An aspartate on a helix, with a phenylalanine and a tyrosine close by, puts a negative charge beside an aromatic patch on the crAss001_48 related protein from Limosilactobacillus. The binder facing this target is a nanobody, numbered sequentially rather than by an antibody scheme. Every structure and every verdict on binding here is predicted, not measured.

Target: MPIHETLNKFITGIKSGKYQLVASEFSDSQGSLEFNFTVDVLSRADLLERLKKEYQDLTNWCDRLVDFVLTSEFGRLSPEERDVLFNQYDAMSVYQKILRKRIEMTRKRLNEE

Starting nanobody: EVQLVESGGGLVQAGGSLRLSCAASGRTFGIIVVGWFRQAPGKERTFVARIDFENGKLYYADSVKGRFTISRDNAKNTVYLQMNSLKPEDTAIYYCAALQRIGIGKHAVYWGQGTQVTVSS

Folding the sequences together gives this model.
Amino acid sequence: MPIHETLNKFITGIKSGKYQLVASEFSDSQGSLEFNFTVDVLSRADLLERLKKEYQDLTNWCDRLVDFVLTSEFGRLSPEERDVLFNQYDAMSVYQKILRKRIEMTRKRLNEE
Amino acid sequence: EVQLVESGGGLVQAGGSLRLSCAASGRTFGIIVVGWFRQAPGKERTFVARIDFENGKLYYADSVKGRFTISRDNAKNTVYLQMNSLKPEDTAIYYCAALQRIGIGKHAVYWGQGTQVTVSS
């Protein structure tokens, strides 16, 4: 692979998040310059497992919030405090639906390999 | 705006069964969760079971798993609690509650007036 194409692929991977830079070094040795970059390559399967975990954790938090909303303690909060928690629940529910969609899309792309 | 009415309570011997109903009336559009709670004399109200209408998930307190079943009849706007293998410690007033989404960032919580369940040994 030509060096120009290798550099473009590396930069594109960093910009897209496919490569995560974890180390870099520079050295000068015997009239040549050496740059060393260490990157993690994020696989689509790794992304899927991260999304599933995030979805499960968020689901647990949504469940805990519903449990609290249905308590006497919640009923003793001020109207403003109750409204904030309801807004929080709505935001978490939207996020949960988006995560479910991202899981489906990622799973579908894996199956198309 | 929503009224919840519990029914089906009563006196039953240990090992027996009862089916509670929570009927919703009024402006019921947007109800997303219905749950059952119970309160024994001198104690705080505790969670029993709930159903999430958006995904159909069912949740149970550990003390009732395997004995109680929550279900929904969409056509009648009614949620049921089937209680089997009843024990004296299940004796309580049973309440249903509903969480309703009524707008962006706006919800309401409703409680029924309760139905007495008494389990004799």

That aspartate is target D90, and its aromatic neighbours are F86 and Y89. Another helical stretch of the target presents the acidic D63 and D67 alongside the nonpolar V66 and V69, followed by L70 in a loop. All mutations are in the nanobody, and each mutant is built on, and compared with, the best design so far.

## Mutant 1

V33 in CDR1 rests against target V66, and the backbone of G105 in CDR3 hydrogen-bonds to target D90. What follows from V to P at position 33 with G to R at position 105?

The predicted effect is negative. No reliable pose emerges, so contacts cannot explain it, though either mutation could strain the backbone.

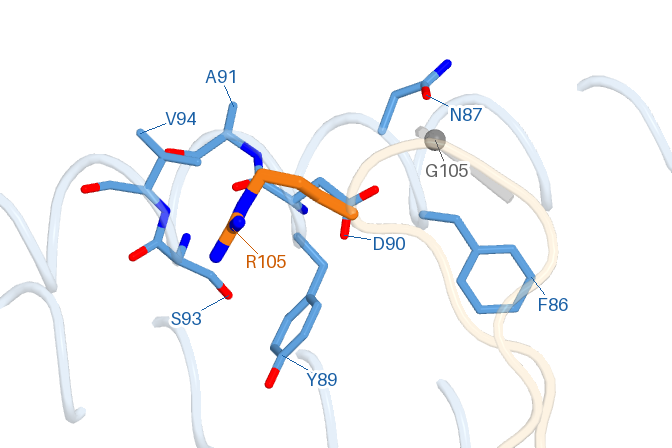
G to R at position 105, overlaid on the earlier pose near target F86, N87 and D90, with the old side chain gray, the new one orange and the target blue. Dashes in these pictures mark polar contacts in a single prediction; the text goes by what most predictions agree on, which may be fewer bonds.

## Mutant 2

Y59 in CDR2 lies against target D63 and hydrogen-bonds to it. What does Y to M at position 59 do?

The predicted effect is neutral, and tyrosine stays. The mutant's placement is uncertain, but the hydrogen bond seems dispensable here.

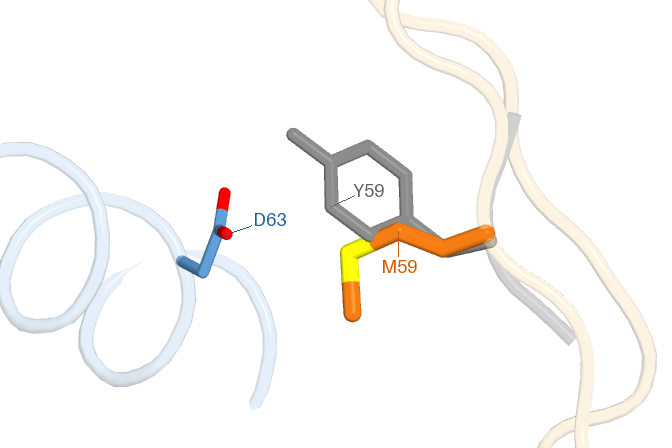
Y to M at position 59, beside target D63.

## Mutant 3

How does Y to K at position 59 fare in place of the same contact with target D63?

Again the predicted effect is neutral, and the mutation is left behind. K59 forms a salt bridge with target D67, perhaps just offsetting the lost contact.

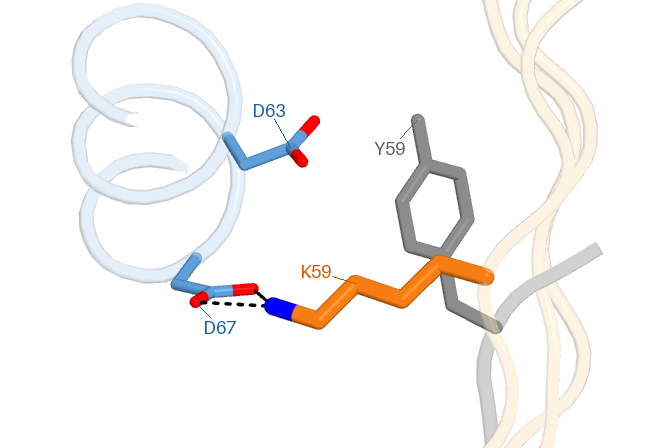
Y to K at position 59, with target D63 and D67.

## Mutant 4

R50 in CDR2 forms salt bridges with target D63 and D67, hydrogen-bonds to the D63 backbone and touches V66. What about R to Y at position 50?

This has a negative predicted effect. The pose is unresolved, but removing a positive charge between two aspartates is a plausible cause.

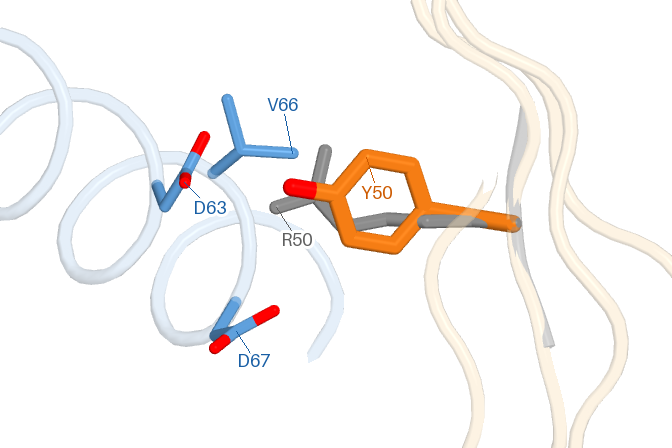
R to Y at position 50, overlaid on the earlier pose by target D63, V66 and D67.

## Mutant 5

V109 in CDR3 only grazes target V69, L70 and F86. Does V to S at position 109 matter?

It does: the predicted effect is negative, with no dependable pose. Polar serine may suit these greasy neighbours less well than valine.

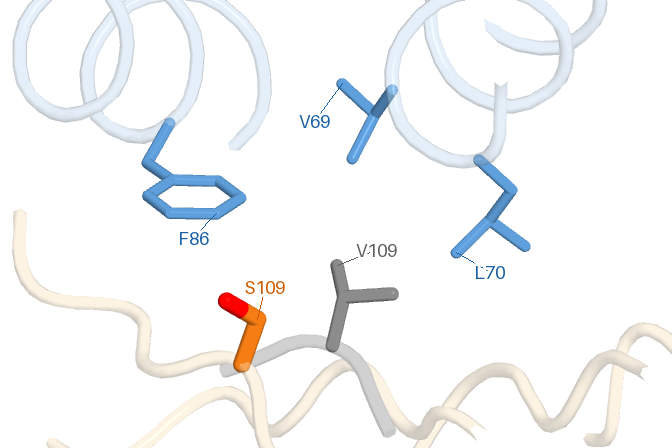
V to S at position 109, near target V69, L70 and F86.

## Mutant 6

G56 in CDR2 has no lasting target contact, while H107 in CDR3 touches target F86 and hydrogen-bonds to D90. What comes of G to N at position 56 with H to Y at position 107?

The predicted effect is strongly positive, and both mutations are carried forward. Y107 packs against target F86, Y89 and D90 and still hydrogen-bonds to D90, although nanobody I32 loses its packing on Y89 and G105 its bond to D90. N56 makes no steady contact, so the larger ring is the likelier cause, but neither mutation is tested alone.

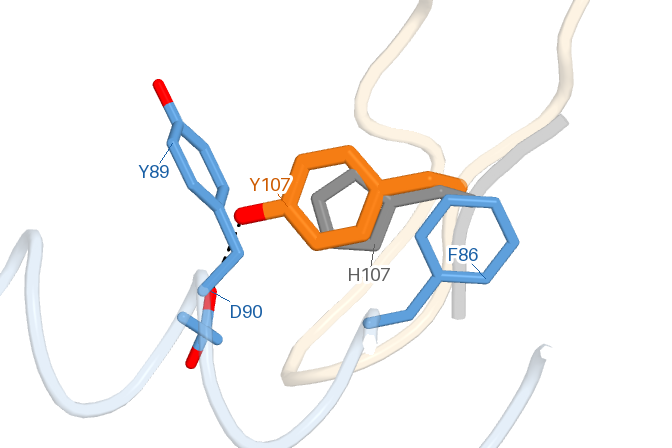
H to Y at position 107, against target F86, Y89 and D90.

## Mutant 7

Y107 now touches target F86, Y89 and D90. What happens with Y to D at position 107?

The predicted effect is negative. D107 still reaches F86 but sits near the like charge of D90, and nanobody R101 loses its salt bridge to that residue. Repulsion and the missing ring probably outweigh new packing by nanobody I32, L99 and R101.

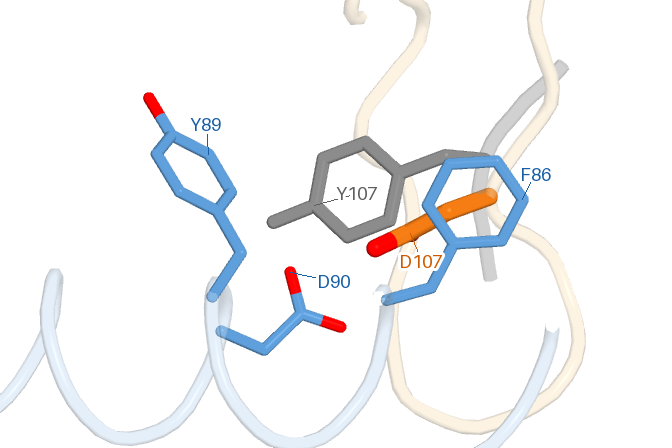
Y to D at position 107, facing target F86, Y89 and D90.

## Mutant 8

R101 in CDR3 forms a salt bridge with target D90, to which Y107 hydrogen-bonds. How does R to E at position 101 work with Y to F at position 107?

Together they have a negative predicted effect. F107 keeps the packing without the hydrogen bond, and E101 brings a like charge close to D90. Either could be responsible.

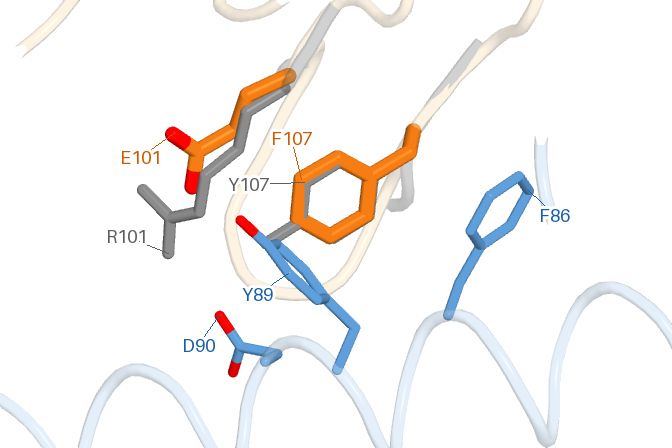
R to E at position 101 and Y to F at position 107, with target F86, Y89 and D90.

## Mutant 9

R101 pairs with target D90, and G105 brushes target F86, N87 and D90. What about R to T at position 101 with G to N at position 105?

Here the predicted effect is strongly negative. T101 has no steady contact, while N105 presses against D90. The lost salt bridge and crowding where glycine stood are both possible causes.

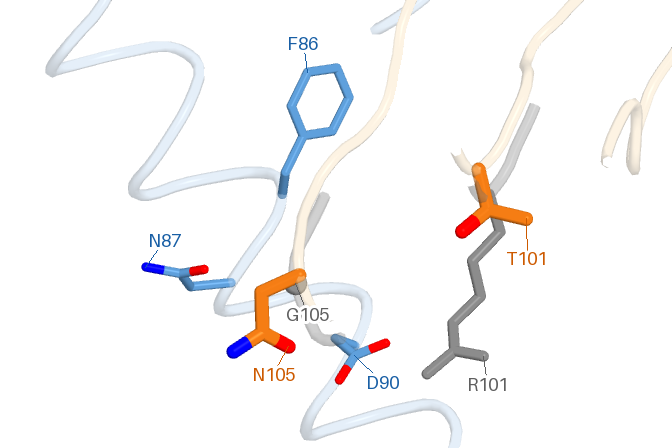
R to T at position 101 and G to N at position 105, near target F86, N87 and D90.

## Mutant 10

L99 in CDR3 lightly touches target V69 and F86, and G105 lies by target D90. What results from L to V at position 99 with G to D at position 105?

A large negative effect is predicted, without a trustworthy pose. D105 may repel D90, but the shorter valine could also contribute.

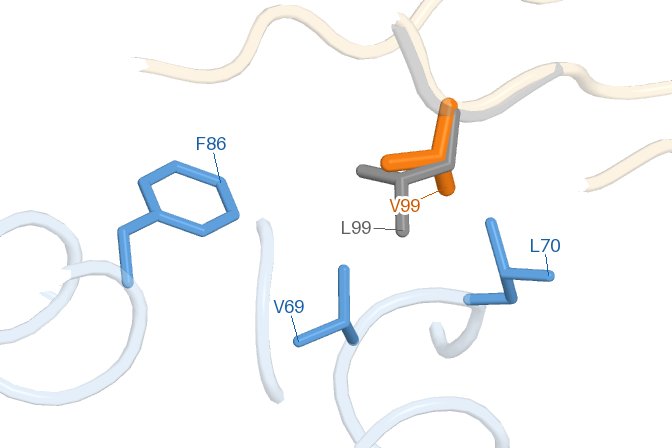
L to V at position 99, overlaid on the earlier pose by target V69, L70 and F86.

## Mutant 11

I32 in CDR1 just reaches target Y89, and Y107 packs on target F86, Y89 and D90. How do I to F at position 32 and Y to W at position 107 fare?

Their predicted effect is negative. F32 packs on Y89, while W107 lies against target V69, F86 and Y89 and hydrogen-bonds to D90. Nanobody L99 and G105 also gain contacts, so the interface offers no clear explanation.

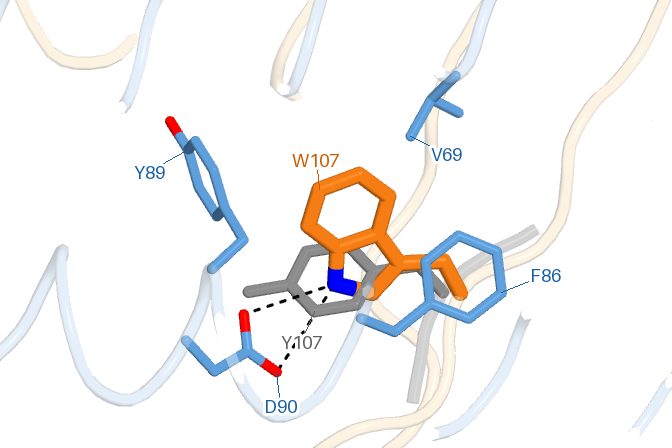
Y to W at position 107, among target V69, F86, Y89 and D90.

## Mutant 12

D52 in CDR2 sits near the like charge of target D63, and I104 in CDR3 skims target D90. What follows from D to Y at position 52 with I to G at position 104?

The predicted effect is positive, and this becomes the best design so far. Y52 hydrogen-bonds to D63 and takes over from R50 in packing on target V66. G104 has no steady contact, and nanobody V109 settles against target F86. Replacing repulsion with a hydrogen bond probably helps, though the glycine may share the credit.

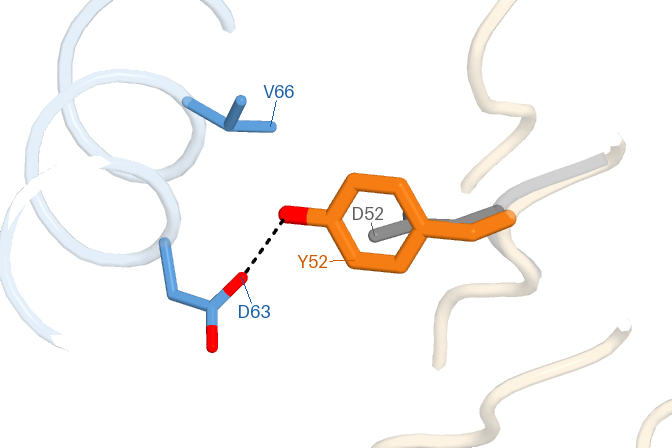
D to Y at position 52, beside target D63 and V66.

## Mutant 13

R50 now forms a salt bridge with target D67 alone. What does R to Y at position 50 do in this setting?

Once more the predicted effect is negative. Y50 hydrogen-bonds to D67, apparently a poor substitute for a charge pair. Nanobody I32 and V33 gain packing, but V109 loses its hold on target F86.

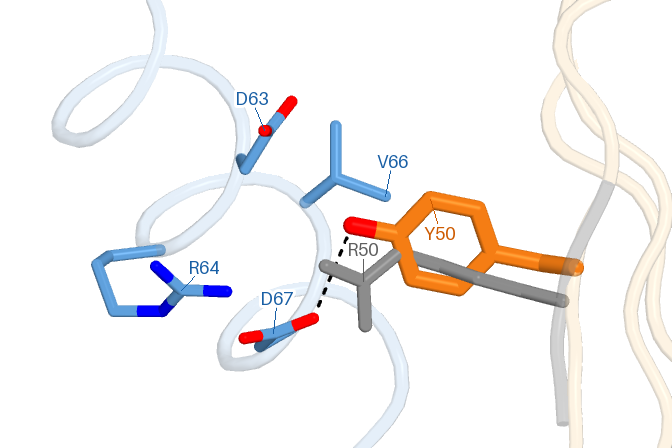
R to Y at position 50, with target D63, V66 and D67.

## Mutant 14

Y107 covers target F86 and Y89 and hydrogen-bonds to D90. What does Y to F at position 107 do by itself?

The predicted effect is negative. F107 packs on the same residues and lacks only the hydrogen bond, which suggests that the hydroxyl itself matters.

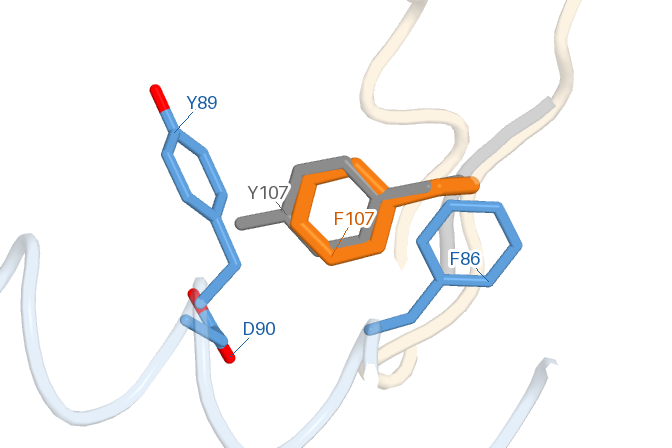
Y to F at position 107, against target F86, Y89 and D90.

## Mutant 15

G105 grazes target N87 and D90, and V109 rests on target F86. What comes of G to H at position 105 with V to L at position 109?

The pair has a strongly negative predicted effect. H105 packs on N87, while L109 leaves F86 to nanobody L99 and only skims target V69 and L70. Either larger side chain may disturb the fit of CDR3.

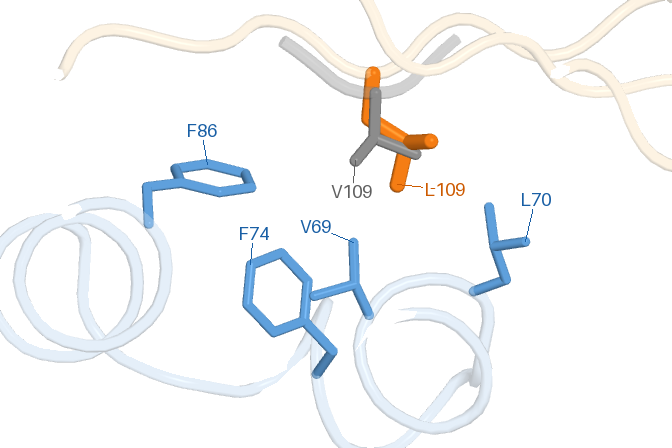
V to L at position 109, near target V69, L70, F74 and F86.

## Mutant 16

E54 in CDR2 forms a salt bridge with target R100, and Y107 bonds to target D90. What about E to G at position 54 with Y to F at position 107?

The predicted effect is large and negative, and the pose is uncertain. F107 alone costs less, so losing E54 and its salt bridge probably adds to the damage.

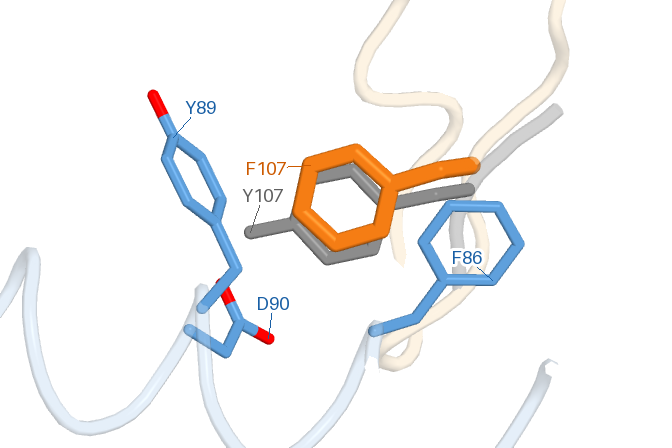
Y to F at position 107, with target F86, Y89 and D90.

## Mutant 17

Y59 still touches and hydrogen-bonds to target D63. How does Y to N at position 59 fare?

Its predicted effect is negative. N59 makes no lasting contact, although nanobody K57 picks up a salt bridge with D63. Methionine and lysine were tolerated in the starting design, so asparagine may simply be too short.

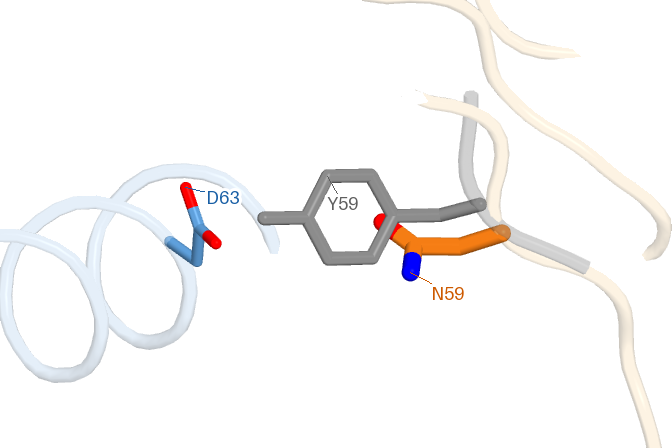
Y to N at position 59, beside target D63.

## Mutant 18

Y52 bonds to target D63 and packs on V66, while G105 brushes target N87 and D90. What happens with Y to N at position 52 and G to Y at position 105?

A negative effect is predicted. N52 loses steady contact, and Y105 lies against N87 and D90. Nanobody I32, V33 and R50 gain contacts, seemingly too little to offset the missing ring at 52, the bulk at 105, or both.

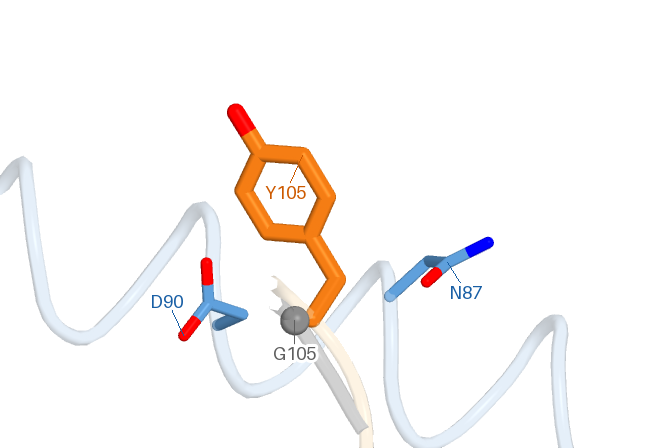
G to Y at position 105, by target N87 and D90.

## Mutant 19

R50 pairs with target D67. What does R to K at position 50 bring?

The predicted effect is positive, and the lysine is kept. K50 forms salt bridges with both target D63 and D67. Nanobody Y52 now packs on D63 too, while Y59 gives up its hydrogen bond there. The more compact charged tip may fit better between the aspartates.

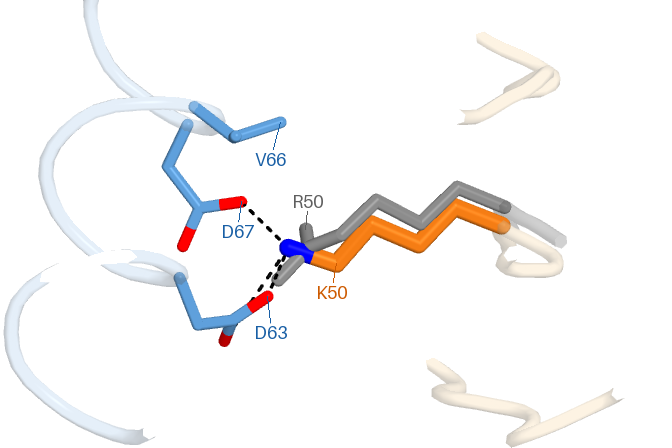
R to K at position 50, with target D63, V66 and D67.

## What the target wants

Mutant 19 is the best design overall, carrying K50, Y52, N56, G104 and Y107. It is predicted to bind far better than the start, with a confidently modelled interface.

Final nanobody: EVQLVESGGGLVQAGGSLRLSCAASGRTFGIIVVGWFRQAPGKERTFVAKIYFENNKLYYADSVKGRFTISRDNAKNTVYLQMNSLKPEDTAIYYCAALQRIGGGKYAVYWGQGTQVTVSS

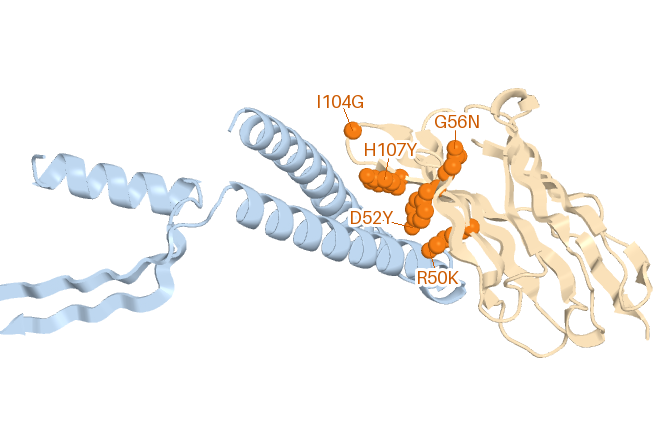
The whole final complex, with the target pale blue, the nanobody pale orange and the side chains that differ from the start as orange spheres.

Around target D63 and D67, the predictions favor a positive charge at nanobody position 50, lysine over arginine. They favor tyrosine at 52, which also covers target V66, and a long side chain at 59. Nanobody E54 supplies a partner for target R100.

Around target D90, they favor arginine at 101 and tyrosine at 107, whose ring meets target F86 and Y89 while its hydroxyl bonds to the aspartate. Nonpolar contacts complete the interface, with nanobody V109 on target F86 and framework F37 and W111 on target L70.

The predictions disfavor acidic side chains near the target's aspartates, tyrosine at 50, phenylalanine at 107 and serine at 109. Glycine looks safest at 105, since every mutant replacing it fares worse, although each also carries a second mutation.